On the dethiobiotin synthetase BioD, an enzyme of biotin synthesis, this nanobody covers the end of a helix and several nearby loops, a surface that mixes greasy side chains with charged ones. The structures here are computational estimates, as is every reported gain or loss, and none is measured.

Target sequence: MKGLFISGSGTDVGKTFIAQHLIHLLTQSRLVSVRKPVESDCRKVDGGLVTKDALKLLAASNVADDIDTVCPYKFLQCSNAESASKAENVKLSLEQLVDACASDTFVVVEGAGGLLSPLAEDTLNIDLAKSLALPLVIVVKDGLGAINQALLTIKVARQYQLEISCVVLNQFEPNTLNNASAIKHYGQCRVVLYNQALSAQFNQQMSEILALDGPFLV

Starting nanobody, numbered sequentially along the chain: QVQLVESGGGLVQAGGSLRLACIASGRTSSIVLSAWFRQAPGKEREFVAAITGFNGRTYYGESVKGRFTISRDNAKNTVYLQMNRLKPEDTAVYFCAAAESRDIIIDRPEDYEFWGQGTQVTVSS

Here is the predicted structure of the unmutated complex.
Amino acid sequence: MKGLFISGSGTDVGKTFIAQHLIHLLTQSRLVSVRKPVESDCRKVDGGLVTKDALKLLAASNVADDIDTVCPYKFLQCSNAESASKAENVKLSLEQLVDACASDTFVVVEGAGGLLSPLAEDTLNIDLAKSLALPLVIVVKDGLGAINQALLTIKVARQYQLEISCVVLNQFEPNTLNNASAIKHYGQCRVVLYNQALSAQFNQQMSEILALDGPFLV
Amino acid sequence: QVQLVESGGGLVQAGGSLRLACIASGRTSSIVLSAWFRQAPGKEREFVAAITGFNGRTYYGESVKGRFTISRDNAKNTVYLQMNRLKPEDTAVYFCAAAESRDIIIDRPEDYEFWGQGTQVTVSS
Repeated sequence: MKGLFISGSGTDVGKTFIAQHLIHLLTQSRLVSVRKPVESDCRKVDGGLVTKDALKLLAASNVADDIDTVCPYKFLQCSNAESASKAENVKLSLEQLVDACASDTFVVVEGAGGLLSPLAEDTLNIDLAKSLALPLVIVVKDGLGAINQALLTIKVARQYQLEISCVVLNQFEPNTLNNASAIKHYGQCRVVLYNQALSAQFNQQMSEILALDGPFLV
Repeated sequence: QVQLVESGGGLVQAGGSLRLACIASGRTSSIVLSAWFRQAPGKEREFVAAITGFNGRTYYGESVKGRFTISRDNAKNTVYLQMNRLKPEDTAVYFCAAAESRDIIIDRPEDYEFWGQGTQVTVSS
């Protein structure tokens, strides 16, 4: 199974936004499928649920998958996915989430919340990441406390023997905190900074990390 | 199986235009990616352009970007290559290719399962 697992230091760190950027880079040179196997906090419309994150991932993809292939498990409740599934009387298992991520091409899988967020019965996001054995991209919202959040996430990922491709430090607003240097030093990992002014530098660095030589330059 | 037939090649003066067509027949609903490659005498096949079957997303080789346009007519199972501002270095046999596998690098000829026989394009100075 070829692909990437996108996780974050927590919720609302910009995982989906960074994933869309990564998918855009990858789809310049190859066919890429996407998966968000479970999504809570979906929007209710005439008799159904509409995903927020999974639809954005699908829109960035260049393969013909439908939304139910990308995200088979959708819940209305605004909570972690395990709690939402229980509230809506659906038992989820790790095996179901792993099966939902199966793909015949390079796949980008977005997890929910941080690595230790509950996804299913007796299942944390990190259990899914471990089962898929995909290289991990950790998205961190830049700001006060970002170094600590990043290092905790890195430490737990390494305890589970996950391969960390890089940390993406997502700057919602420009700042002078210089957190990337500290995360790189103490985390002993590659750190890529994102903000709108650095989008070209971000694209170059990510292309090198993803080992997608040549095809990105077409 | 999928069968591909190219048409529209010929002789044109530098600065001119040609439109190539590739008509697909057989199990065409299984095609995920269609592409044009070209081969000049003594050279390897060069990627020209590609278009996805799903959403019509397009890709271009650096040497043709801005001059060539790939498009698709699903009703006719036809993929077009509009070639504008042609140069003598565009002289080649142009091949239509198609892929059913979703595990594909877009500009890699080896990843395409189906090929046409080619159409000659000659650009005179």

The binder's CDR3 loop runs along target residues Ser29 to Leu31 and reaches target Asp104 and Thr105. Its CDR2 loop meets target Thr27, Gln28 and Asn62 to Ala64.

## Round 1: Ile104 to Pro

How does changing binder Ile104 to Pro affect binding? Very negatively, the prediction says.

Ile104, in CDR3, rests against target Leu31, and their backbones share a hydrogen bond. With proline, no reliable binding pose emerges. Proline has no backbone NH and restricts the chain's shape, either of which could upset that pairing.

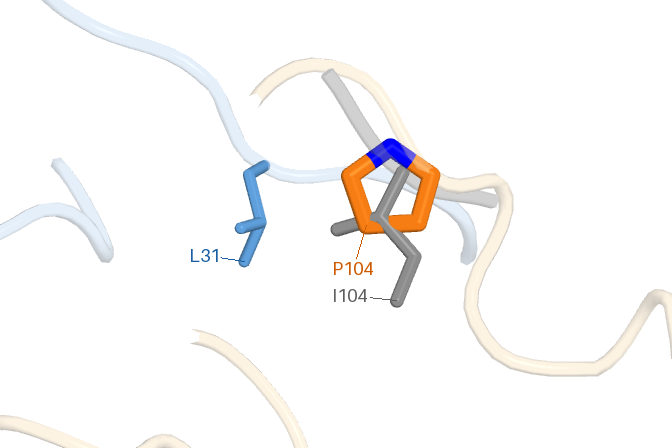
Binder Ile104 to Pro beside target Leu31, with the old side chain gray, the new one orange and target residues blue. Only one of the repeated predictions is pictured each time, with dashes for its possible hydrogen bonds; only those that persist from model to model count as bonds in the text.

## Round 2: Ile104 to Asp

Were the binder to carry Ile104 to Asp, how would it fare? Likely far worse than the starting design.

Aspartate keeps the backbone NH, yet the complex again has no dependable placement. A charge is probably a poor neighbour for the greasy side chain of target Leu31.

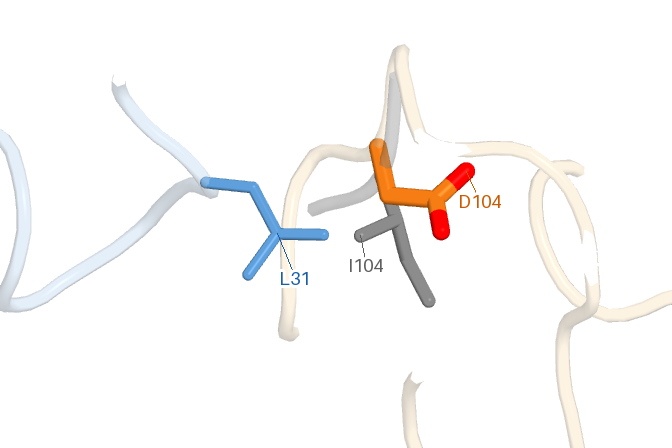
Binder Ile104 to Asp beside target Leu31.

## Round 3: Ile106 to Glu

What would you anticipate from binder Ile106 to Glu? A steep predicted decline.

This CDR3 isoleucine hydrogen-bonds backbone to backbone with target Ser29 and lies against Ser29 and Arg30. Glutamate might seem a natural partner for the arginine, but the binder finds no convincing position. Nonpolar packing may matter more here than opposite charges.

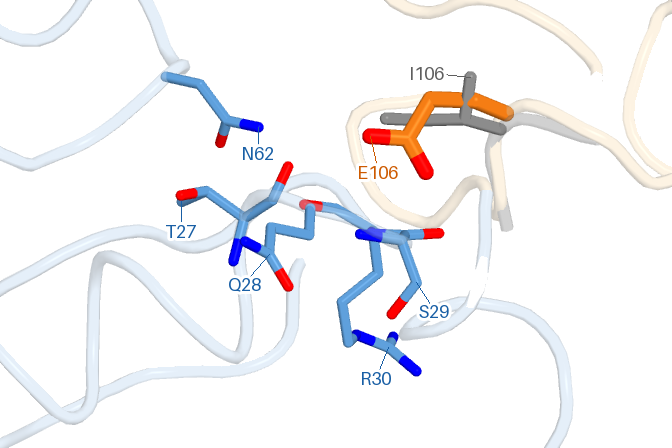
Binder Ile106 to Glu, overlaid on the earlier pose, with target Thr27 to Arg30 and Asn62.

## Round 4: Tyr59 to Lys

Would Tyr59 to Lys make the binder hold on more firmly? No, less firmly, according to the model.

In CDR2, Tyr59 touches target Gln28 and hydrogen-bonds to Asn62 and the Thr27 backbone. The lysine variant's placement is uncertain. A flexible, charged chain probably cannot replace a rigid ring that holds its hydroxyl in position.

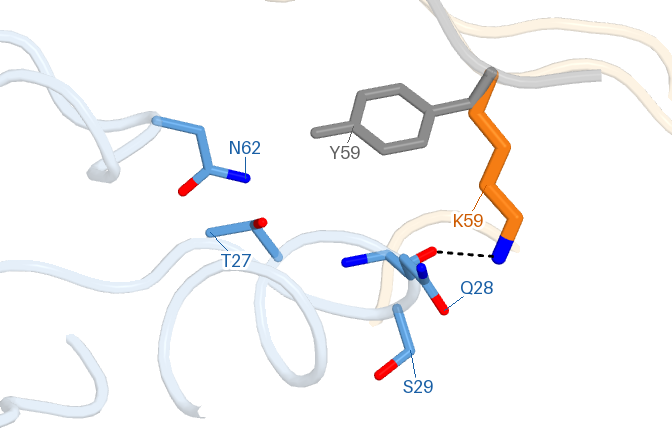
Binder Tyr59 to Lys near target Thr27, Gln28, Ser29 and Asn62.

## Round 5: Ile105 to Pro

How does the Ile105 to Pro variant bind? Much more weakly than the starting design, by prediction.

Binder Ile105 leans on target Arg30, and no trustworthy pose survives the change. Proline may both lose that packing and distort the backbone between two neighbours that hydrogen-bond to the target.

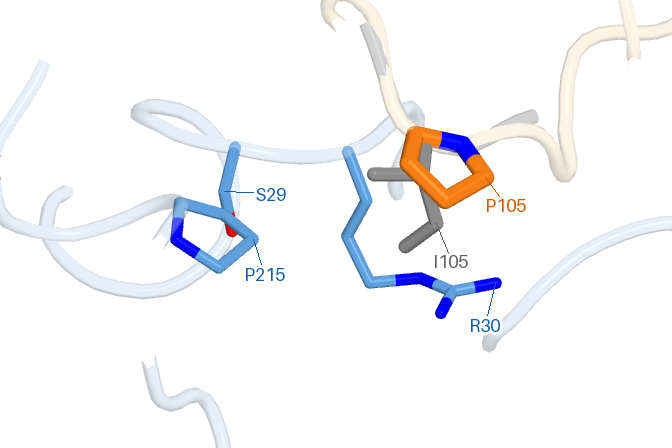
Binder Ile105 to Pro, overlaid on the earlier pose, with target Ser29, Arg30 and Pro215.

## Round 6: Ile104 to Val

Following Ile104 to Val, how does the binder compare? It is predicted to bind better, and becomes the best design so far.

Valine keeps both the backbone hydrogen bond and the packing with target Leu31. Like isoleucine, and unlike proline or aspartate, it is nonpolar and favors an extended backbone. The contacts do not explain why being one carbon smaller helps.

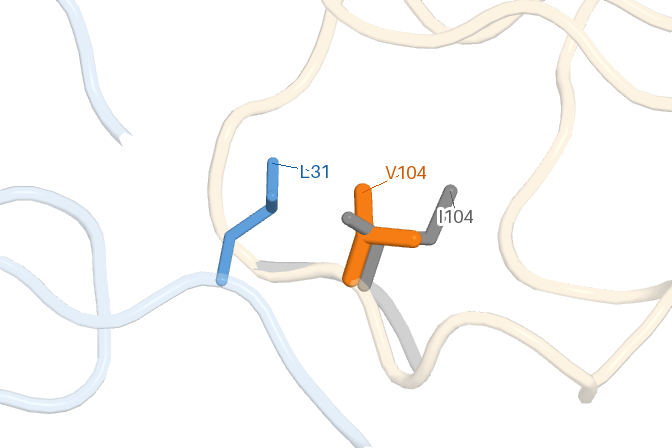
Binder Ile104 to Val beside target Leu31.

## Round 7: Phe54 to Met

What is the impact of binder Phe54 to Met? Negative, most likely, so Phe54 stays.

The CDR2 ring spans target Asn62, Val63 and Ala64, whereas methionine reaches only Ala64. Binder Arg57 gains hydrogen bonds to the backbone of target Ala59 and Ala60, but these apparently cannot repay the lost coverage.

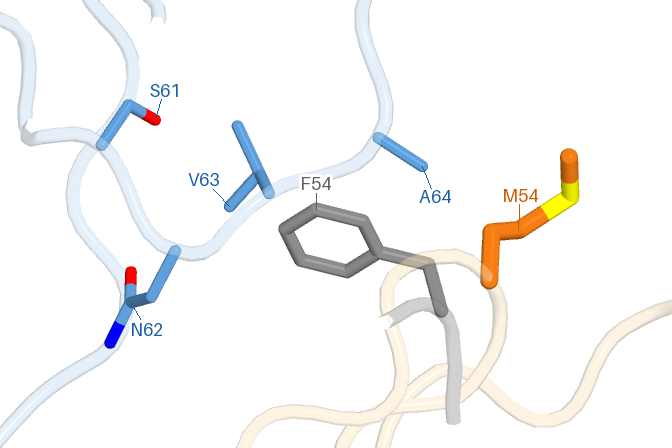
Binder Phe54 to Met beside target Ser61 to Ala64.

## Round 8: Arg57 to Gln and Arg102 to Asn

With both Arg57 to Gln and Arg102 to Asn, how would the binder fare? Likely better than the best design so far, and both changes carry forward.

In CDR2, Gln57 gives up the arginine's hydrogen bond to target Thr27 and makes no lasting contact. In CDR3, Asn102 trades salt bridges with target Asp65 and Asp104 for a hydrogen bond to Asp104. It still nestles against target Val63, Asp104 and Thr105 and keeps its backbone hydrogen bond to Thr105, which binder Asp103 now touches too.

Exposed salt bridges compete with water and can be worth less than they look. Still, neither change is tested alone, so neither can take the credit.

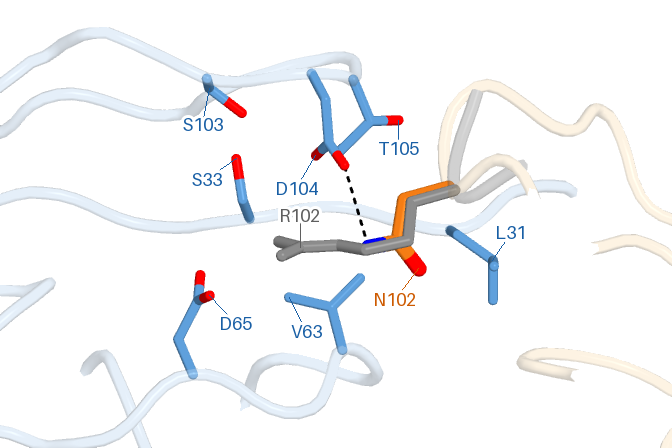
Binder Arg102 to Asn among target Leu31, Val63, Asp65, Asp104 and Thr105.

## Round 9: Leu33 to Phe

What should we expect from binder Leu33 to Phe? A large drop in predicted binding.

Leu33, in CDR1, has no persistent contact with the target, yet phenylalanine leaves the binder without a credible pose. Contacts cannot account for this, though the larger ring may crowd the binder's own loops.

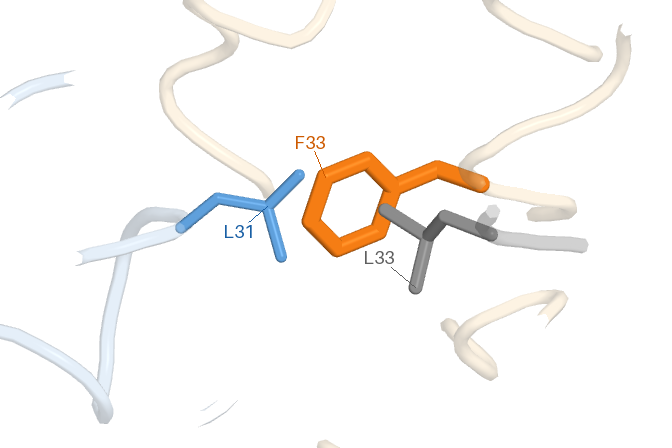
Binder Leu33 to Phe near target Leu31.

## Round 10: Ser101 to Tyr

Does binder Ser101 to Tyr tighten the grip? No, the modelled grip is far weaker.

Ser101 also lacks a regular target partner, and the tyrosine variant cannot be placed with confidence. The cause is unclear, but a bulky ring could displace the CDR3 residues that follow.

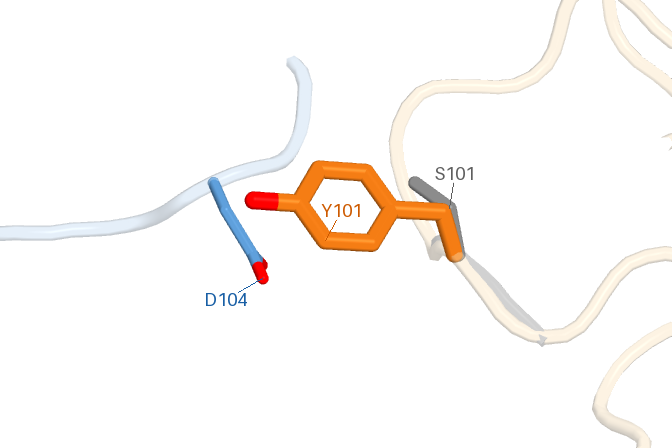
Binder Ser101 to Tyr near target Asp104.

## Round 11: Asn102 to Tyr and Asp103 to Gly

How does a binder with Asn102 to Tyr and Asp103 to Gly bind? Far more weakly than the best design so far, the computation suggests.

No clear pose remains. Glycine removes Asp103's salt bridges with target Lys2 and Arg30 and loosens the loop, while tyrosine may fit poorly where Asn102 meets target Val63, Asp104 and Thr105. Either or both could be responsible.

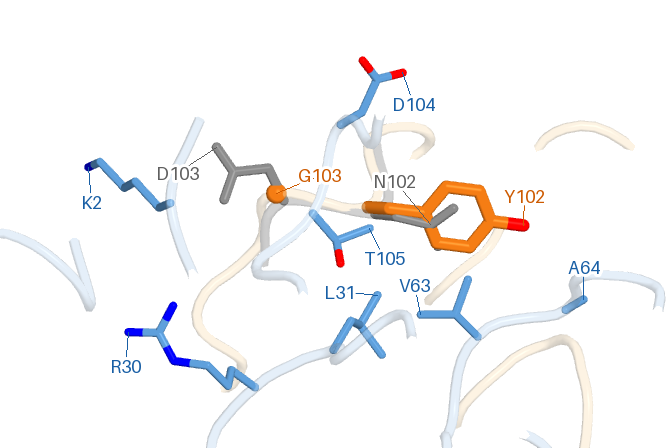
Binder Asn102 to Tyr and Asp103 to Gly, with target Lys2, Arg30, Val63, Asp104 and Thr105.

## Round 12: Thr52 to Leu

After Thr52 to Leu, how does the binder compare? Its predicted binding is better, and the change is kept.

Threonine at this CDR2 position only grazes target Leu31 and Asn62, while leucine packs against both. The longer nonpolar side chain probably fills a gap at the interface.

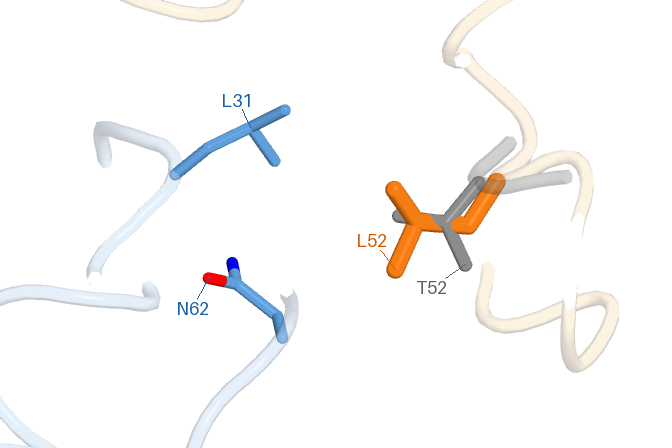
Binder Thr52 to Leu with target Leu31 and Asn62.

## Round 13: Ile105 to Gln

What effect does binder Ile105 to Gln have? Most likely a negative one, so Ile105 stays.

Isoleucine sits against target Arg30, whereas glutamine merely brushes Ser29, Arg30 and Val218. Together with the proline result, this suggests the position needs a nonpolar side chain on an ordinary backbone.

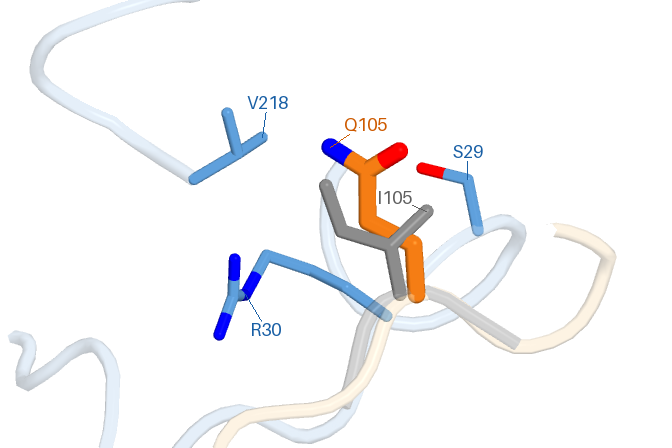
Binder Ile105 to Gln near target Ser29, Arg30 and Val218.

## Round 14: Phe54 to Val and Tyr59 to Gln

Were the binder to carry Phe54 to Val and Tyr59 to Gln, how would it do? Likely far worse than the best design so far.

Phe54 covers target Asn62 to Ala64, and Tyr59 by now keeps just its hydrogen bond to Asn62. Without both rings, the pose becomes unreliable. The blame cannot be divided, although the loss agrees with earlier rounds at each position.

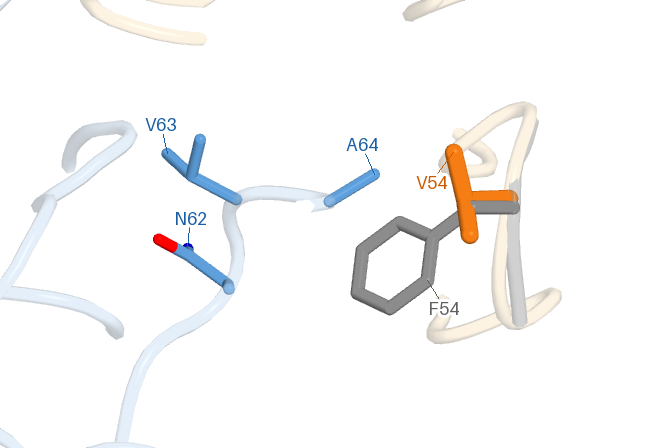
Binder Phe54 to Val, overlaid on the earlier pose, with target Asn62, Val63 and Ala64.

## Round 15: Phe54 to Pro

What would you expect from binder Phe54 to Pro? A sharp decline in computed binding.

The variant has no settled position on the target. Like methionine and valine, proline lacks the broad face that covers target Asn62 to Ala64, and it may also reshape CDR2.

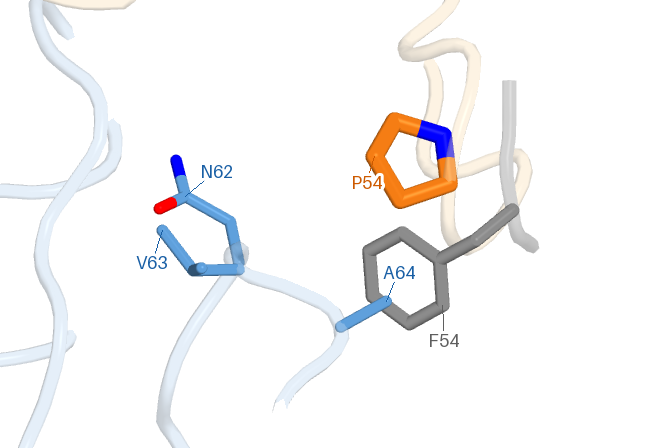
Binder Phe54 to Pro beside target Asn62, Val63 and Ala64.

## What this surface wants

The best design overall carries Thr52 to Leu, Arg57 to Gln, Arg102 to Asn and Ile104 to Val. It is predicted to bind far better than the start, with a confidently modelled interface.

Final sequence: QVQLVESGGGLVQAGGSLRLACIASGRTSSIVLSAWFRQAPGKEREFVAAILGFNGQTYYGESVKGRFTISRDNAKNTVYLQMNRLKPEDTAVYFCAAAESNDVIIDRPEDYEFWGQGTQVTVSS

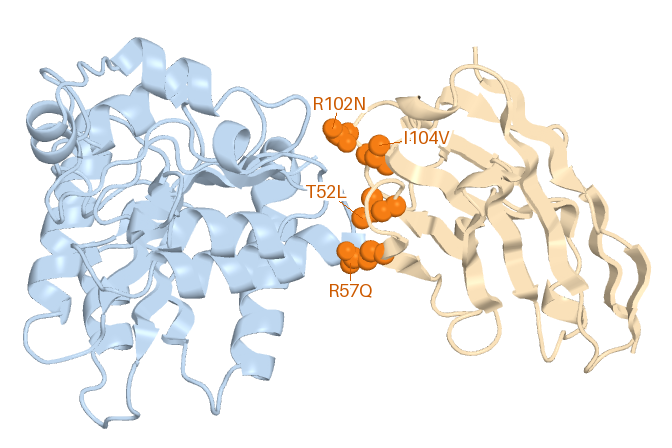
The final complex, with the target pale blue, the binder pale orange and changed side chains as orange spheres.

In CDR3, the predictions favor branched, nonpolar residues at binder positions 104 to 106. Val104 and Ile106 pair their backbones with target Leu31 and Ser29, and Ile105 packs against Arg30. Just before them, the favored design has Asp103 bridging target Lys2 and Arg30, and Asn102 hydrogen-bonding to target Asp104 and Thr105, though neither is tested alone.

In CDR2, they favor leucine at 52 against target Leu31 and Asn62, phenylalanine at 54 across Asn62 to Ala64, and tyrosine at 59 bonded to Asn62. The two arginines at binder 57 and 102 appear dispensable when replaced together.

They argue against proline at binder 54, 104 or 105, charged or polar replacements at 104 to 106, giving up the rings at 54 and 59, and adding bulky aromatics at 33 or 101.